# A nanobody against a Halomonas M23 peptidase domain

The target, a peptidase M23 domain-containing protein from Halomonas: MLIQAREGMPVKAVHAGRVVFADWMRGFGNLLILDHGDQVMTLHAHLQQFHVEVGQAVSGGDTIGTVGTSGGHESSALYFEVRRNGDPIDPQAWIARR

The starting nanobody: QVQLVESGGRLVQTGGSLRLSCAASGDSFSILSMGWFRQAPGKEREFVAAITWKRGRTYYADSVAGRFTISRDNAKNTVALQMNSLKPEDTAIYYCAALTQDPGGRIYLYWGQGTQVTVSS

Predicted starting complex, target first:
């Protein structure tokens, strides 16, 4: 899911969780993964900066990083996924249940 | 399926040292990162240390920084935690964790069964 936003705009956690990955990864650029329990994770890709570190606990609404570019500054966007049991799921379905 | 097997937990005296080890095994997986969490009786599980697999970046909880060292052996799919200057507050069950990717691109977080570390006064 691509969310259009300016480079440098805050990226916020949609739910409480813990940072389990914050590094560069091929195909994702700067990738931040939150574990939320119940085999649910959120992925935040193409970030400009990380504002949290691996191991850090976060609350819903906490700033975890900033939007980066996915091919140039005018095409900046957040790539966002919710995964359950390793598979992508509809983020709106998961967020609406919480 | 990925299995994590921890070893090395035991009773040690305050100020002592201990080395934990964890091996990841299974079919058709790659490791993104591995790390250690711990849980003391009556407390929430807390982060201890992690290392990214390809780049080898390390992260430590403030409570263990400077005393614990995480390392990996990529060829053996193992991670180790060298624990120095142990305190009674380090007493906990230590759990190995691995963030993995399968050939289909699925990302999983696996946990070991835990190994008990007890630091006596």
């Amino acid at each position: 899911m691509l969310i259009q936003a300016r480079e440098g705009m805050p990226v916020k956690a949609v739910h409480a969780g813990r940072v389990v990955f914050a590094d560069w990864m091929r195909g994702f650029g700067n990738l931040l993964i939150l574990d939320h329990g119940d085999q649910v994770m959120t992925l935040h890709a193409h970030l400009q900066q990380f504002h949290v570190e691996v191991g850090q606990a976060v609350s819903g609404g906490d700033t975890i990083g900033t939007v980066g570019t996915s091919g140039g500054h005018e095409s900046s966007a957040l790539y966002f996924e919710v995964r359950r049991n390793g598979d992508p799921i509809d983020p709106q379905a998961w967020i609406a249940r919480r | 399926q990925v299995q994590l097997v921890e070893s090395g937990g035991r009773l040690v005296q305050t100020g002592g040292s201990l080395r934990l080890s964890c091996a990841a095994s299974g079919d058709s997986f790659s490791i993104l990162s591995m790390g250690w969490f711990r849980q003391a009786p009556g407390k929430e599980r807390e982060f201890v240390a992690a290392i990214t697999w390809k780049r080898g970046r390390t992260y430590y909880a403030d409570s263990v920084a400077g005393r614990f060292t995480i390392s990996r052996d990529n060829a053996k799919n193992t991670v180790a935690l060298q624990m120095n200057s142990l305190k009674p507050e380090d007493t906990a069950i230590y759990y190995c964790a691995a963030l993995t990717q399968d050939p289909g691109g699925r990302i999983y977080l696996y946990w070991g069964q835990g190994t008990q570390v007890t630091v006596s006064s």

The site lies mostly on strands, where target Val20, Phe21, Met25, Ile33 and Met41 form a hydrophobic patch. Around it are charged target residues, including Arg18, Asp23 and Asp35, and loops carrying Glu53 and Val54 and Asn85 to Asp87. The binder meets this surface with all three CDRs and two framework phenylalanines.

Numbering is sequential along each chain and follows no antibody scheme. Each variant is compared with its parent, the best design so far. All structures and effects are computed predictions, and none is confirmed by experiment.

## The Phe21 patch and its rim

The first variant is p.Ser33Asn/p.Lys54Arg. In CDR1, Ser33 grazes target Val20 and Phe21, while CDR2's Lys54 sits near the like charge of target Arg26. Predicted affinity rises, and both changes are carried forward. Asn33 hydrogen-bonds to the backbone of target Val20, and Arg54, though still positive, has no steady contact. The new bond or reduced repulsion may outweigh the contacts that binder Phe47 and Tyr59 give up.

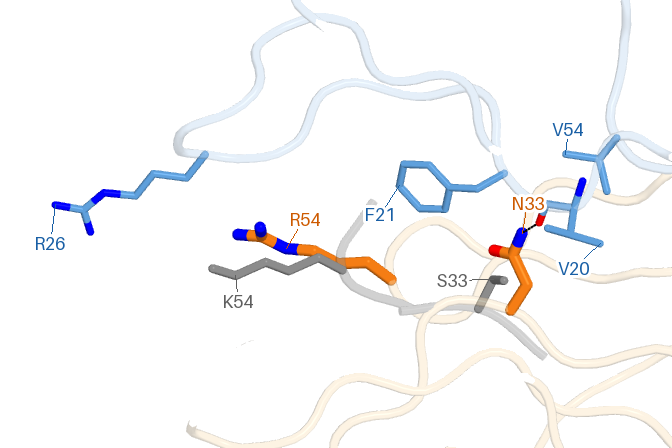
The changes p.Ser33Asn/p.Lys54Arg near target Val20, Phe21, Arg26 and Val54, with old side chains gray, new ones orange and target residues blue. Dashes in these pictures mark polar contacts in a single prediction; the text goes by what most predictions agree on, which may be fewer bonds.

In p.Tyr59His/p.Arg106Pro, the outgoing CDR2 tyrosine rests on target Glu53 and Val54, and the CDR3 arginine lies against target Gly86 and forms a salt bridge with Asp87. The variant scores far below the parent. His59 retains only target Val54, Pro106 merely brushes target Arg83, and binder Leu99 and Ile107 lose some packing. Proline removes a charge and restricts the backbone, so it may unsettle CDR3 more widely.

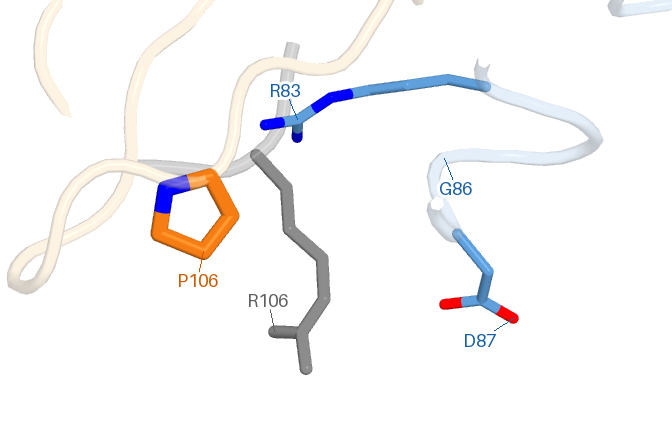
The p.Arg106Pro change beside target Arg83, Gly86 and Asp87.

The variant p.Leu32Phe/p.Tyr59Trp/p.Arg106Lys alters those two positions along with CDR1's Leu32, which sits on target Phe21 and Met25. It is predicted to impair binding. Phe32 adds target Ile33, Trp59 keeps the tyrosine's partners, and Lys106 preserves the salt bridge, although binder Leu99 leaves target Val20. These largely intact contacts do not readily explain the decline.

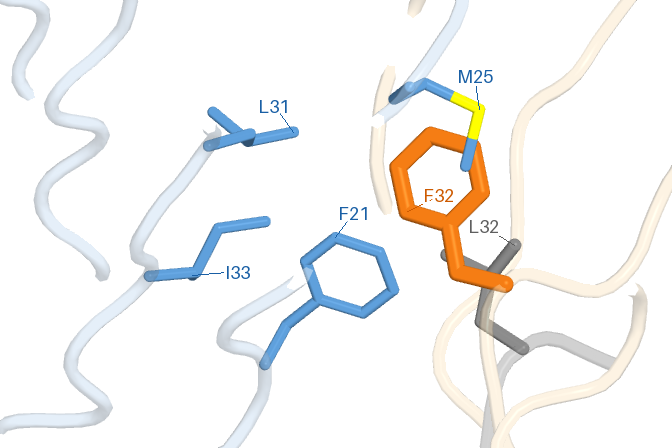
The p.Leu32Phe change with target Phe21, Met25, Leu31 and Ile33.

## CDR3 between Met25 and Asp87

Two CDR3 residues change in p.Thr100Val/p.Tyr108Ile: Thr100, with no steady target contact, and Tyr108, which lies against target Asn85 and Gly86. The pair is computed to be favorable and joins the parent. Val100 still has no steady partner, Ile108 only skims target Met41, Asn85 and Gly86, and binder Ile107 loses target Met41. Contacts do not account for the gain, which might come from the shape of the loop itself.

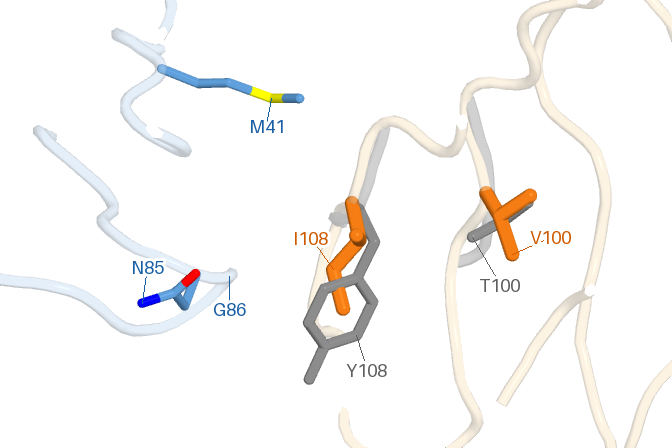
The changes p.Thr100Val/p.Tyr108Ile near target Met41, Asn85 and Gly86.

The variant p.Asn33Val/p.Thr52Ser/p.Gln101Met replaces the asparagine bonded to target Val20, a CDR2 threonine now without steady contact, and a CDR3 glutamine that grazes target Met25. It is predicted to stabilize the complex and becomes the parent. Met101 settles onto target Met25, Val33 lightly touches target Val20, Phe21 and Val54, and Ser52 stays free. Nonpolar side chains plausibly suit this patch, and the hydrogen bond from position 33 appears dispensable.

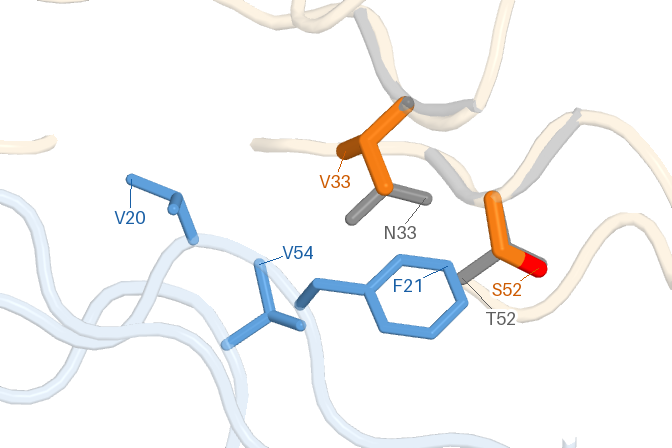
The changes p.Asn33Val/p.Thr52Ser near target Val20, Phe21 and Val54.

In this parent, Arg106 also hydrogen-bonds to the backbone of target Asn85, and Ile107 rests on target Ile33. Both change, along with the leucine on target Phe21 and Met25, in p.Leu32Phe/p.Arg106Ser/p.Ile107Phe. Predicted affinity falls sharply. Phe32 keeps the leucine's partners, Phe107 spreads across target Met25, Phe28, Leu31, Ile33 and Leu43, and Ser106 hydrogen-bonds to target Arg83 and the Gly86 backbone. The salt bridge and Met101's packing disappear, however, and the new contacts apparently cannot compensate.

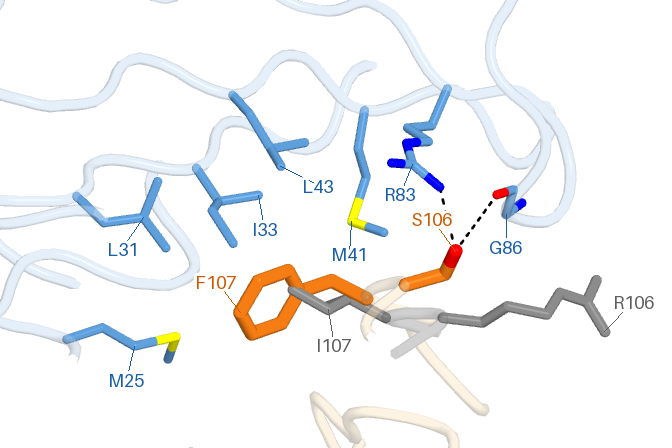
The changes p.Arg106Ser/p.Ile107Phe among target Met25, Leu31, Ile33, Met41, Leu43, Arg83 and Gly86.

The variant p.Met101Asn/p.Arg106Gly exchanges the methionine on target Met25 and the arginine paired with target Asp87. It is computed to be strongly unfavorable. Asn101 still lies against target Met25, but Gly106 makes only glancing contact with target Arg83 and Gly86. Losing the arginine's charge and reach is a likely cause, though the more polar residue at 101 may contribute.

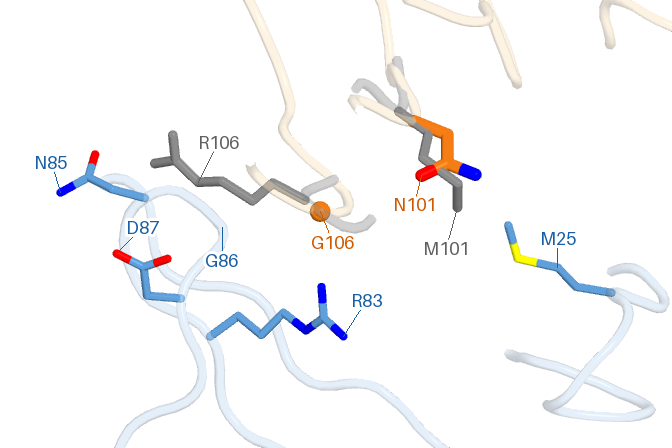
The changes p.Met101Asn/p.Arg106Gly with target Met25, Arg83, Asn85, Gly86 and Asp87.

## The surface around Asp35

With p.Ile108Pro/p.Leu109Pro, prolines replace an isoleucine that skims target Met41, Asn85 and Gly86 and a leucine that leans on target Asp35. The variant scores far below the parent, and its placement on the target is uncertain. Consecutive prolines lack backbone NH groups and may be incompatible with the path CDR3 takes here.

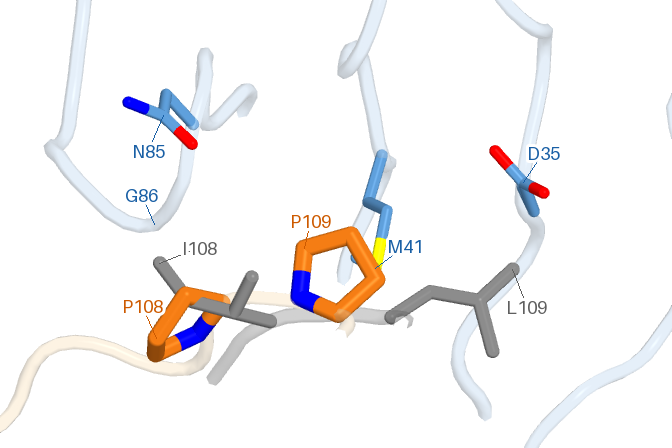
The changes p.Ile108Pro/p.Leu109Pro near target Asp35, Met41, Asn85 and Gly86.

The variant p.Leu32Pro/p.Ile107Thr/p.Leu109Phe alters the binder's contacts with target Phe21 and Met25, Ile33, and Asp35, respectively. It is predicted to impair binding severely, and no reliable binding arrangement emerges. A stiffer CDR1, a more polar residue facing the patch and extra bulk at 109 could each play a part.

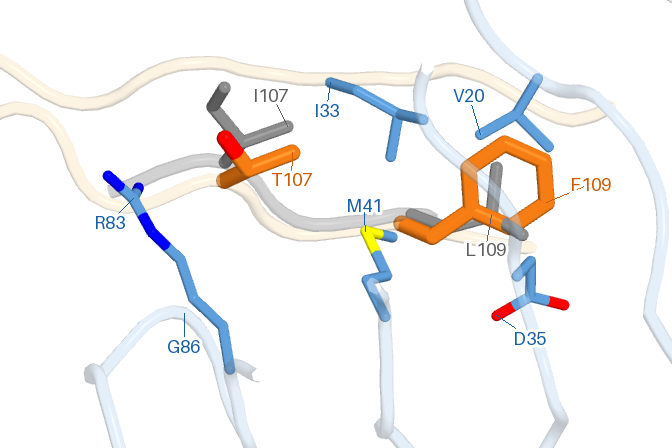
The changes p.Ile107Thr/p.Leu109Phe, laid onto the parent's pose, with target Val20, Ile33, Asp35, Met41, Arg83 and Gly86.

## The Glu53 and Val54 loop

In p.Tyr59Arg/p.Leu109Phe, the outgoing residues rest on target Glu53 and Val54 and on target Asp35, respectively. Predicted affinity drops steeply. Arg59 forms a salt bridge with target Glu53 and a hydrogen bond to the Val54 backbone. Phe109 moves onto target Val20, which binder Leu99 loses, suggesting that the larger ring disrupts CDR3 packing.

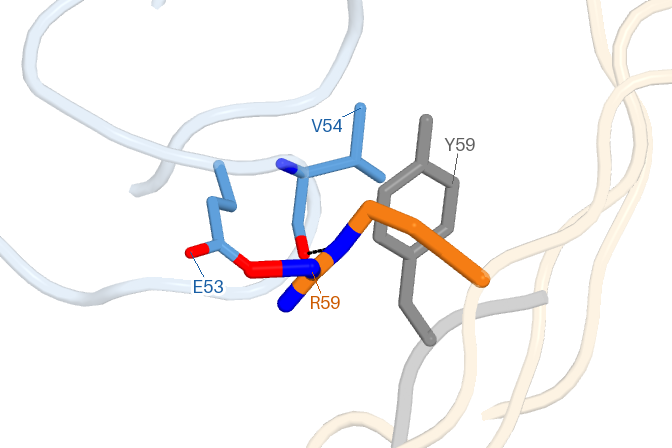
The p.Tyr59Arg change beside target Glu53 and Val54.

The CDR2 variant p.Ala50Pro/p.Tyr59Leu replaces the same tyrosine and an alanine that just reaches target Val54. It is predicted to destabilize the complex greatly. Pro50 now presses on target Val54, while Leu59 contacts target Glu53, Gly55 and Gln56. Proline may strain the binder's strand, and leucine may cover the target loop less well than a flat ring.

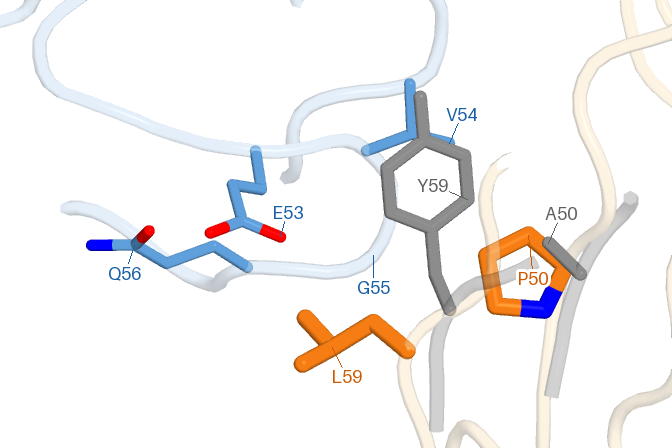
The changes p.Ala50Pro/p.Tyr59Leu with target Glu53, Val54, Gly55 and Gln56.

## The stretch from Val20 to Met25

The variant p.Leu32Ile/p.Val33Ser/p.Met101Ile changes the leucine on target Phe21 and Met25, the valine skimming target Val20, Phe21 and Val54, and the methionine on target Met25. It scores below the parent. Ile32 keeps its partners, but Ser33 only grazes target Val20 and Ile101 has no steady contact. Binder Tyr59 and Arg106 also lose interactions. Thinner coverage of the hydrophobic patch is a plausible cause.

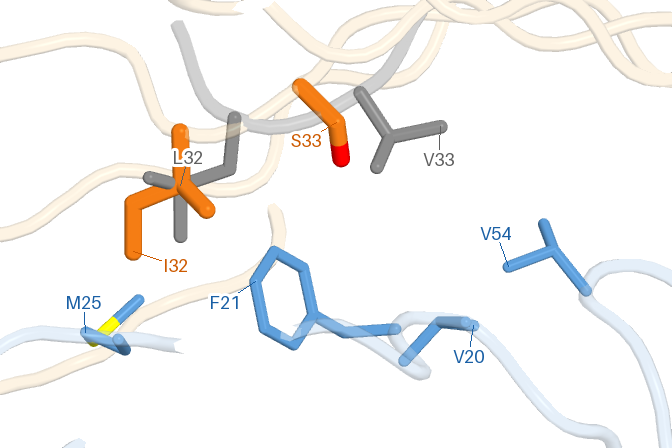
The changes p.Leu32Ile/p.Val33Ser near target Val20, Phe21, Met25 and Val54.

In p.Arg55Lys/p.Tyr59Arg, CDR2 exchanges the arginine paired with target Asp23 and the tyrosine on target Glu53 and Val54. The combination is computed to be unfavorable. Lys55 hardly reaches target Asp23, which pairs with binder Arg57 instead. Arg59 again forms a salt bridge with target Glu53 but leaves Val54, so charge may be a poor substitute for the tyrosine's packing.

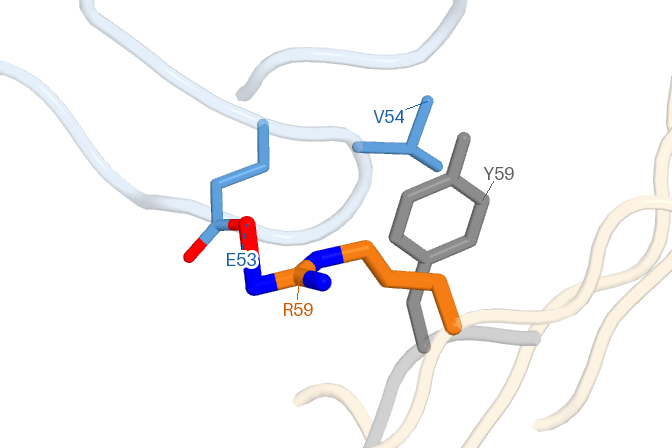
The p.Tyr59Arg change with target Glu53 and Val54.

The variant p.Val33Ser/p.Met101Ser puts serines in place of the valine near target Val20 and Phe21 and the methionine on target Met25. Predicted affinity falls. Ser33 hydrogen-bonds to the backbone of target Val20, while Ser101 scarcely touches Met25. A polar bond seems not to repay the lost nonpolar surface.

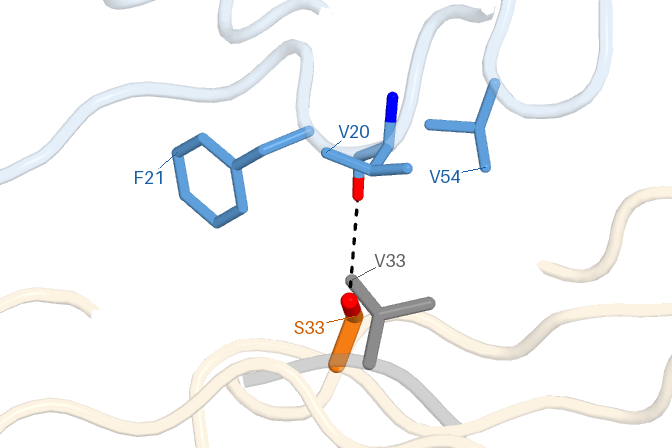
The p.Val33Ser change beside target Val20, Phe21 and Val54.

In p.Arg54His/p.Arg55Lys, the first arginine brushes target Trp24 and the second pairs with target Asp23. Predicted affinity is essentially unchanged, and the parent stays. His54 has no steady contact, while Lys55 this time holds the salt bridge. Either positive residue can apparently serve at 55.

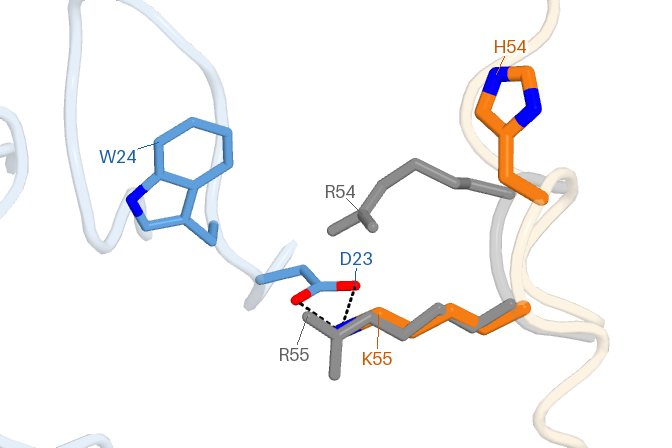
The changes p.Arg54His/p.Arg55Lys near target Asp23 and Trp24.

The variant p.Arg55Thr/p.Leu99Phe/p.Leu109Ile replaces the partner of target Asp23, the CDR3 leucine spanning target Val20, Phe21 and Met41, and the leucine on target Asp35. It scores far below the parent, with no dependable pose. Lost charge, crowding at the center of the patch and altered branching at 109 are all possible reasons.

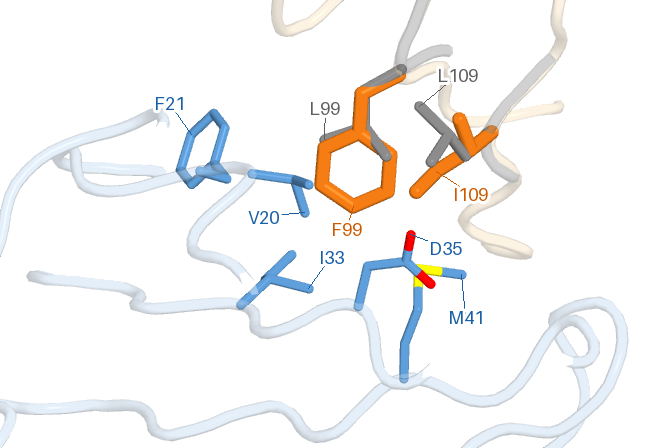
The changes p.Leu99Phe/p.Leu109Ile with target Val20, Phe21, Ile33, Asp35 and Met41.

## The whole interface

The best design carries p.Ser33Val/p.Thr52Ser/p.Lys54Arg/p.Thr100Val/p.Gln101Met/p.Tyr108Ile. It scores far above the start, and its interface is predicted with confidence.

Its sequence: QVQLVESGGRLVQTGGSLRLSCAASGDSFSILVMGWFRQAPGKEREFVAAISWRRGRTYYADSVAGRFTISRDNAKNTVALQMNSLKPEDTAIYYCAALVMDPGGRIILYWGQGTQVTVSS

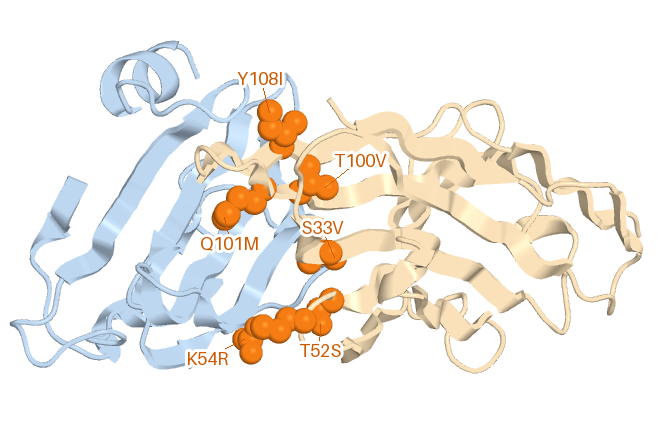
The whole final complex, with the target pale blue, the binder pale orange and side chains that differ from the start as orange spheres.

Every variant combines changes, so preferences at single positions remain inferences. The predictions favor moderately sized nonpolar side chains over the target's hydrophobic patch: binder Leu32 on Phe21 and Met25, binder Leu99 on Val20, Phe21 and Met41, binder Ile107 on Ile33, and binder Met101 on Met25. Binder Val33 and Leu109 flank this core.

At the rim, they favor arginine at binder position 106 for target Asp87, arginine or lysine at 55 for target Asp23, and tyrosine at 59 against target Glu53 and Val54. Binder Phe37 on target Arg18, Phe47 on target Gly55 and the backbone bond from Gly105 to target Arg83 also persist, though none of these positions is varied.

The predictions argue against prolines in the contacting segments, phenylalanine at binder positions 32, 99, 107 or 109, paired replacement of Val33 and Met101 by serines, and an uncharged residue at 106. Added contacts alone are a poor guide, since several variants gain them while predicted affinity falls.